# Designing a minibinder against a four-helix bundle copper-binding protein from Thermofilum

Target sequence: MSDRRDAKKIMDECISQCMDFVDDCHAKCSENASECMEECSEFPGAYSDQCEEICNDNKNACDHICDEFADKCTDICSKTH

Starting binder sequence: MKLTVEELAEIAKELAKRMNSPVVEDMAESTVEIAEIMLKNVEERDMPPEIKEKMKKILKRILRRNLRQFIKYLEKLEKQ

Predicted structure:
């Protein structure tokens, strides 16, 4: 096996692990949002709507963080291999 | 006793600083700032104190979980 071929395989595996982390990250954001939404039924009327808005805002922020992590993770894979 | 949002935020910032990467430090600072803004927005809403406290409790639980997940991913990134 050439060193060039092994380096590409290591980089591809590193990137694959980044994508697995990102998929898990987004899944956790969705799970947290679902649990958050379930708790909103404890609030009357308009406060339930505000609770759901908070849950959704948190999910969007969570997903944004996952995407930023993906960018950094894959960048490191390219630079360290 | 479980760590607070503030304690987890400090851990995330300290870990990012140890990695000596401006991009990672900016990411940690943004993550922490977003959590602080979300708590402030709930605090500023016009609602009965009892309801506001329940919403803050829910949000703090979720933010702690998000920060722990972020810290875990930073630790894995540091190992690479």
């Amino acid at each position: 096996m050439s060193d060039r071929r092994d380096a590409k395989k290591i980089m591809d595996e590193c990137i694959s692990q980044c994508m697995d982390f990102v998929d898990d990250c987004h899944a956790k954001c969705s799970e947290n949002a679902s649990e958050c939404m379930e708790e909103c039924s404890e609030f009357p009327g308009a406060y339930s709507d505000q609770c759901e808005e908070i849950c959704n805002d948190n999910k969007n922020a969570c997903d944004h963080i996952c995407d930023e992590f993906a960018d950094k993770c894959t960048d490191i894979c390219s630079k360290t291999h | 006793m479980k760590l607070t949002v503030e304690e987890l935020a400090e851990i995330a910032k300290e870990l990012a600083k140890r990695m000596n990467s401006p991009v990672v430090e900016d990411m940690a600072e943004s993550t922490v700032e977003i959590a602080e803004i979300m708590l402030k927005n709930v605090e500023e809403r016009d609602m009965p104190p009892e309801i506001k406290e329940k919403m803050k409790k829910i949000l703090k639980r979720i933010l702690r979980r998000n920060l722990r997940q972020f810290i875990k991913y930073l630790e894995k990134l540091e190992k690479q």

Every structure and outcome here comes from a structure prediction model, and no binding was measured.

## Step 1: R45V

What happens when valine replaces a binder loop arginine?

Prediction: R45V is predicted to be neutral. R45 hydrogen-bonds to target Q50, forms a salt bridge with E53 and lies against I54, whereas valine only grazes Q50. Those contacts appear dispensable with this replacement. The starting design remains the running best.

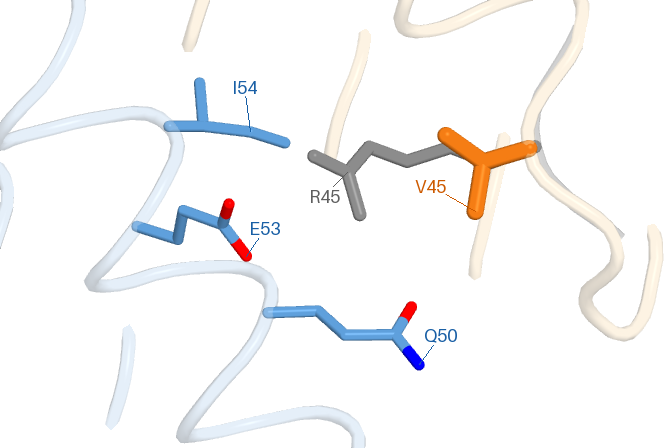
R45V beside target Q50, E53 and I54, with the old side chain gray, the new one orange and target residues blue. Each close-up shows one of several predicted models, with close polar atoms joined by dashes; the discussion ignores those that don't recur across predictions.

## Step 2: V42Y

How does tyrosine compare with valine at position 42, in the binder's second helix?

Prediction: V42Y leaves predicted affinity about level. Both side chains rest on target I54, and the larger ring finds no additional partner. The swap is not kept.

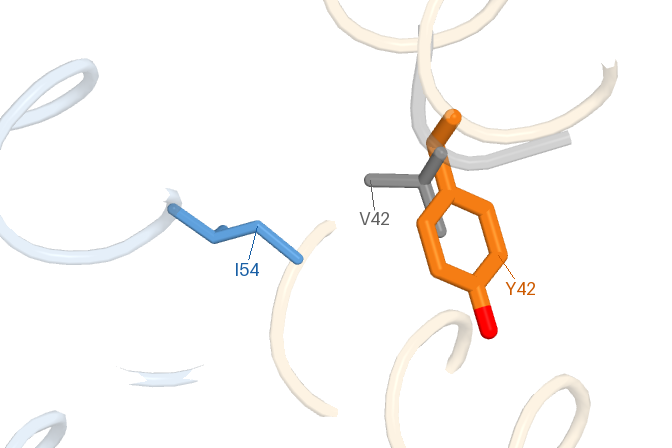
V42Y shown with target I54.

## Step 3: I51D

What does aspartate do in place of I51, in the binder's third helix?

Prediction: The swap is predicted to be neutral and is set aside. Isoleucine touches target F43 and Y47, while aspartate retains only F43. Binder M55 also loses Y47, R65 stops packing against N32, and Q69 leaves C25. In exchange, binder M47 reaches target Q50 and Q69 hydrogen-bonds to D24, which may offset the losses.

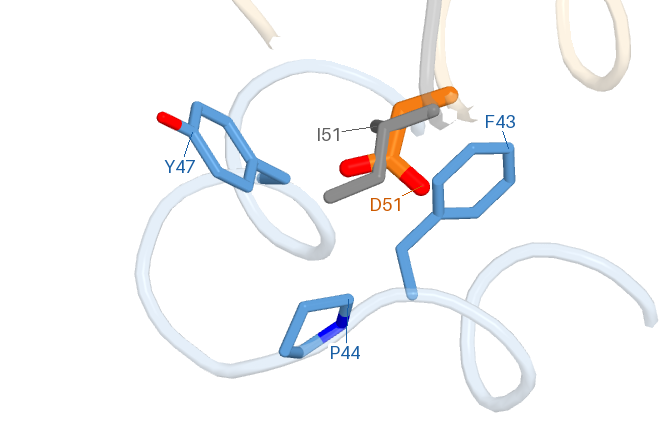
I51D among target F43, P44 and Y47.

## Step 4: K76P

What follows from placing proline near the end of the binder's third helix?

Prediction: Predicted affinity holds steady with K76P. The lysine's contact with target F21 disappears, while binder L59 meets target N58 and binder F70 meets F69. Proline disrupts helices, but may cost little this close to the chain's end. The running best is unchanged.

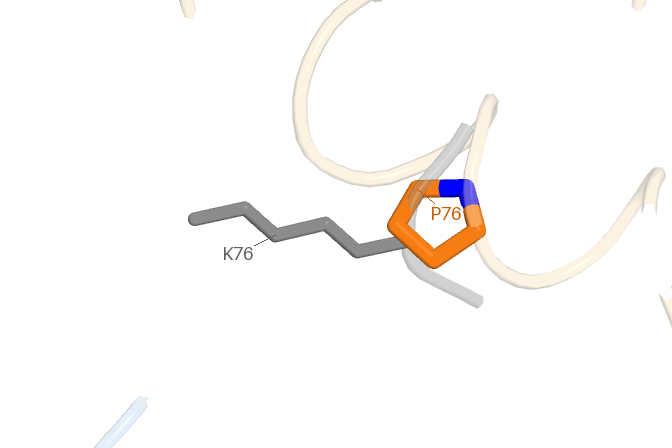
K76P, with the old binder laid onto the new pose and no target residue near enough to draw.

## Step 5: I58Y

How does the design respond to tyrosine at position 58 of its third helix?

Prediction: I58Y is predicted to be strongly deleterious and is discarded. Isoleucine sits against target E39 and F43, but the variant cannot be placed on the target with confidence. A plausible inference is that the ring needs more room than this site offers.

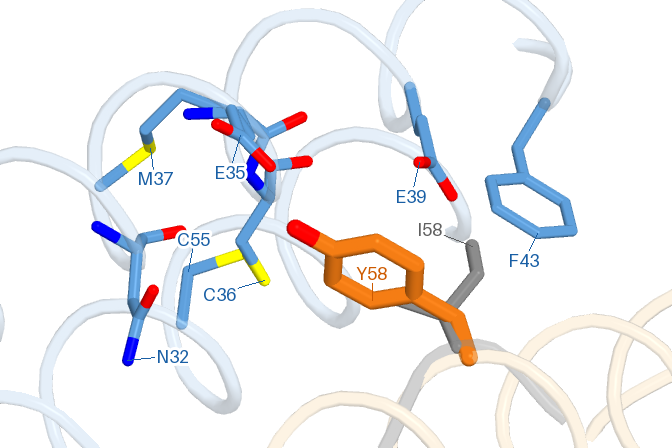
I58Y laid onto the earlier design's pose, with target N32, E35, C36, M37, E39, F43 and C55.

## Step 6: L63Q

What is the effect of exchanging leucine for polar glutamine in the third helix?

Prediction: No real change in affinity is predicted for L63Q. Either residue merely brushes target N58, so this position probably contributes little. Binder L59 gains contact with N58, and Q69 loses target C25. The swap is dropped.

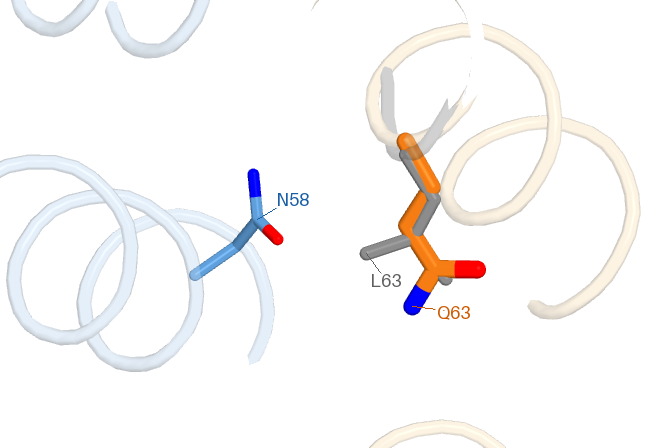
L63Q next to target N58.

## Step 7: R45L

How does leucine fare at binder loop position 45?

Prediction: Predicted affinity falls with R45L, so arginine stays. The pose, previously involving R45 with target Q50, E53 and I54, becomes uncertain. Losing the salt bridge cannot be the whole explanation, because valine loses it too without a penalty. The contacts do not reveal why leucine differs.

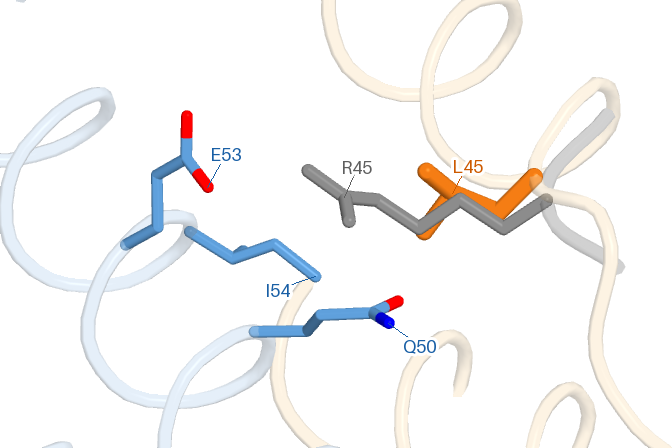
R45L with target Q50, E53 and I54.

## Step 8: K76Q

What happens when glutamine takes the place of binder K76?

Prediction: K76Q is predicted to be neutral. Glutamine lies against target F21 just as lysine does. Together with the proline result, this suggests that neither the charge nor that contact is essential. The running best keeps lysine.

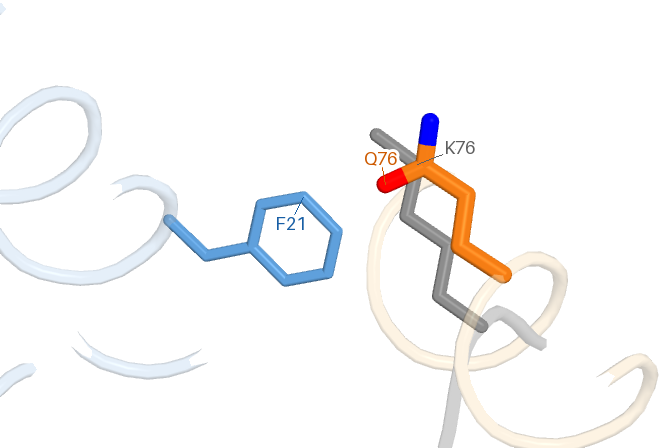
K76Q beside target F21.

## Step 9: L77W

What does tryptophan do at position 77, near the binder's C terminus?

Prediction: With L77W, predicted affinity barely moves. Leucine contacts target F69, whereas tryptophan reaches C73 and I76, and binder Q69 loses target C25. One hydrophobic patch seems to be traded for another, and the swap is not retained.

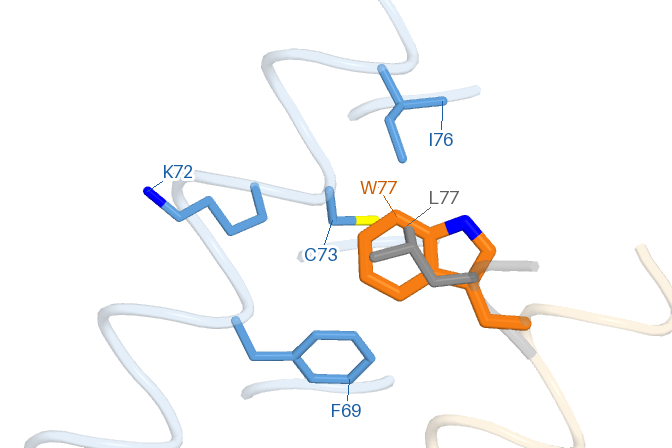
L77W near target F69, K72, C73 and I76.

## Step 10: S30T

How does threonine compare with serine at position 30 of the binder's second helix?

Prediction: S30T is predicted to be beneficial and becomes the running best. Serine has no consistent target contact, and threonine only skims target E68. The added methyl group might improve local packing, but so faint a contact does not explain the gain.

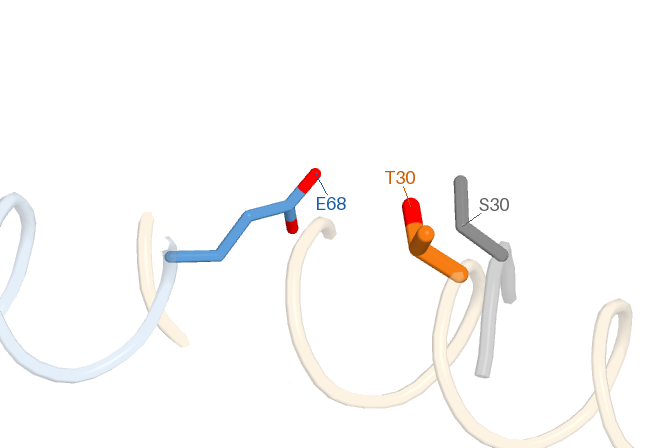
S30T shown with target E68.

## Step 11: T4E

What follows when glutamate replaces threonine in the binder's N-terminal loop?

Prediction: T4E lowers predicted affinity and is rejected. Neither residue makes a lasting contact with the target, so the interface offers no explanation. Threonine can cap the start of a helix, and extra negative charge may be unwelcome near an acidic target, but both ideas are conjecture.

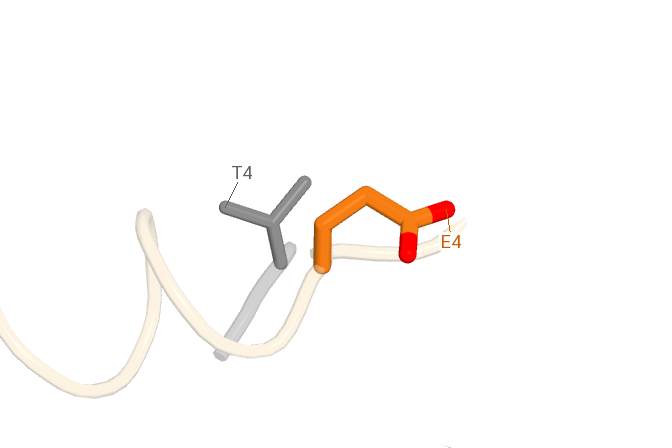
T4E, with no target residue close enough to draw.

## Step 12: V23D

What is the effect of aspartate at position 23, early in the binder's second helix?

Prediction: The predicted effect of V23D is neutral. Aspartate preserves valine's contact with target K72 and adds a salt bridge to K79. An exposed ion pair often gains little over each charge interacting with water, which may apply here. The S30T design remains the running best.

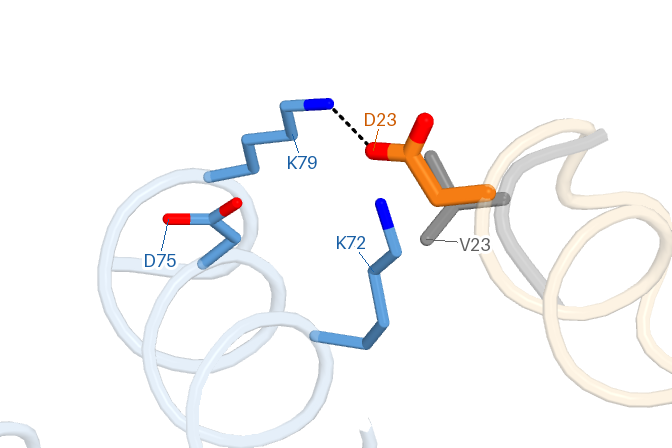
V23D facing target K72, D75 and K79.

## Step 13: R65M

How does methionine serve in place of R65, in the binder's third helix?

Prediction: Predicted affinity falls sharply with R65M, and the swap is discarded. Arginine lies along target N32 and forms a salt bridge with E35. Methionine is long and flexible but uncharged, and no reliable pose emerges. This charge pair probably helps position the binder.

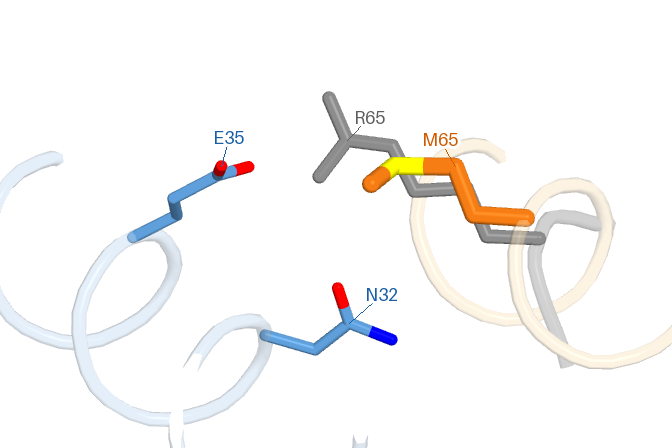
R65M with target N32 and E35.

## Step 14: I58F

What happens with phenylalanine at binder position 58?

Prediction: I58F is predicted to be strongly deleterious and is not kept. The binding mode, in which isoleucine meets target E39 and F43, is no longer well defined. Since phenylalanine lacks tyrosine's hydroxyl, their shared bulky ring is the likelier cause of both results.

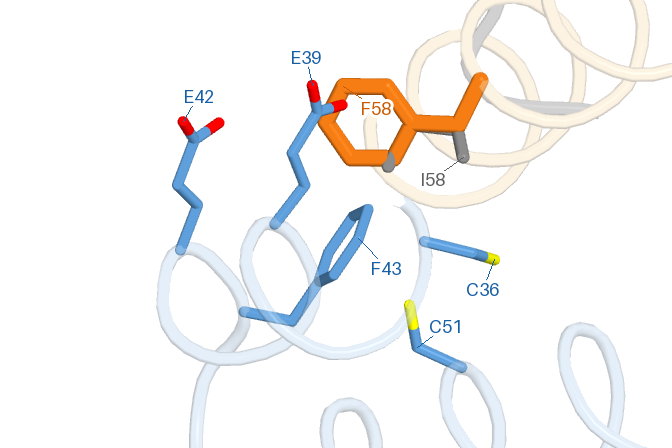
I58F among target C36, E39, E42, F43 and C51.

## Step 15: I58V

How does valine fare at that same position?

Prediction: Predicted affinity rises greatly, and I58V joins S30T in the running best. Valine retains target E39, gives up F43, and the binder shifts. In its second helix, P22 now meets target I76, V23 moves from K72 to C73, and D26 reaches F69, while T31 leaves I65 and M38 leaves D57. Removing a methylene group may let the helices settle more favorably, consistent with the penalties for both larger rings.

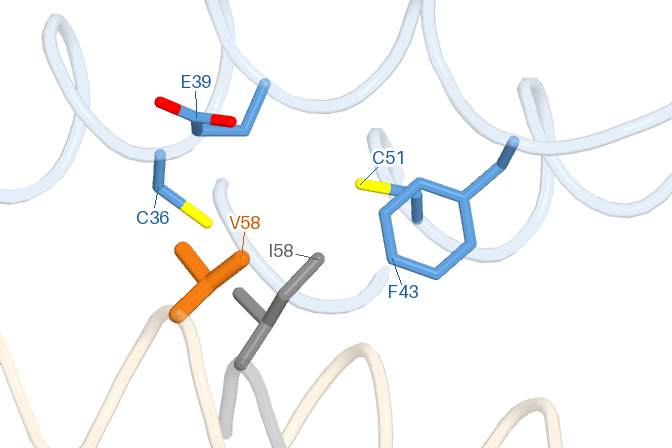
I58V among target C36, E39, F43 and C51.

## Step 16: L77H

What does histidine do at binder position 77?

Prediction: L77H is predicted to be neutral. In the shifted pose, leucine only grazes target Q17, and histidine has no persistent partner, so there appears to be little to lose. The running best stands.

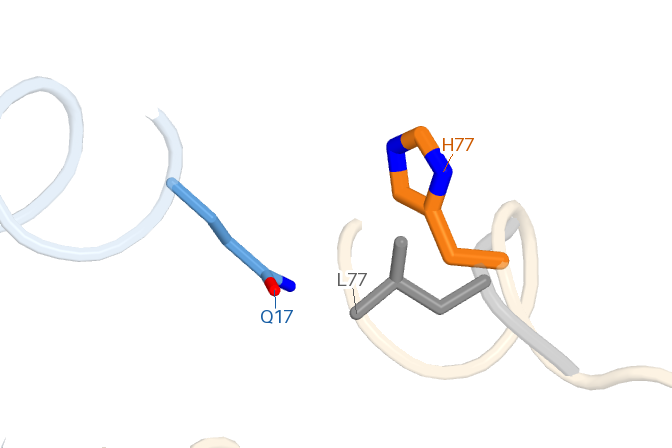
L77H near target Q17.

## Step 17: N66D

How does aspartate compare with asparagine at position 66 of the binder's third helix?

Prediction: Predicted affinity stays much the same with N66D. Aspartate preserves the hydrogen bond to target N32 and touches K28, while binder R65 also hydrogen-bonds to N32. The similar shapes may make these residues interchangeable here. The swap is not adopted.

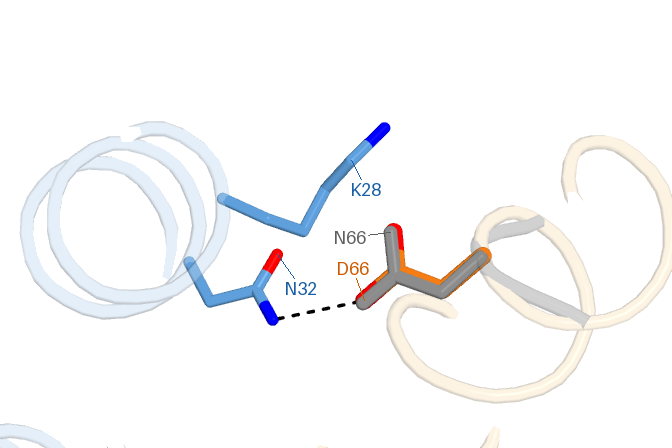
N66D with target K28 and N32.

## The final design

The overall best is S30T/I58V, predicted to bind far better than the starting design, with a confidently modelled interface.

Final binder sequence: MKLTVEELAEIAKELAKRMNSPVVEDMAETTVEIAEIMLKNVEERDMPPEIKEKMKKVLKRILRRNLRQFIKYLEKLEKQ

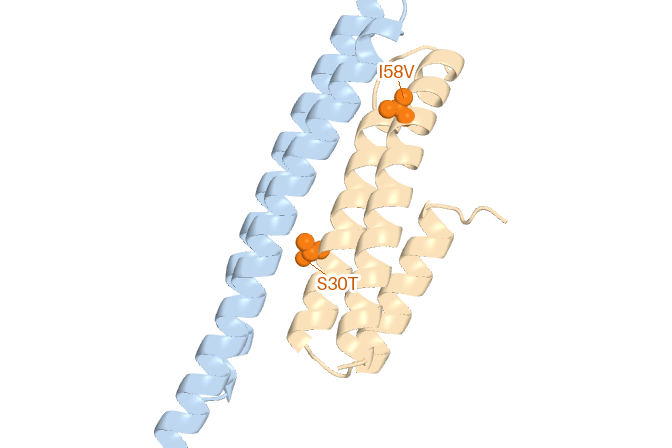
The final complex, with the target pale blue, the binder pale orange and the changed side chains, T30 and V58, as orange spheres.

## What this target wants from a binder

The predictions favor a small aliphatic side chain at binder position 58, against target E39. Valine outperforms isoleucine, and aromatic rings should be avoided. Nearby, binder R61 pairs with target E39 and R65 with E35. The methionine result argues for keeping the positive charge at 65, while position 61 is untested. Position 66 accepts asparagine or aspartate to hydrogen-bond with target N32.

The modelled interface also rests on broad hydrophobic packing. Binder M27 and T30 cover target F21 and F69, with threonine favored over serine, and binder F70 adds to the F21 contact. Binder I34 and I37 meet target I65, and I62 meets C36. At the far end, binder M47, P48, I51 and M55 cover the patch formed by target F43, Y47 and I54. Most of these positions are not varied, so their preference for nonpolar side chains is inferred from the structure.

Binder R45 pairs with target E53 and D57 in the final model. Before the pose shift it tolerates valine but not leucine, and the swaps at 23, 42, 51, 63 and 76 are neutral, as are those at 77 on either side of the shift. The predictions also disfavor glutamate at position 4, despite its lack of target contact. Overall, they favor a close fit and retained charge pairing at 65 over extra bulk or added contacts at the margins.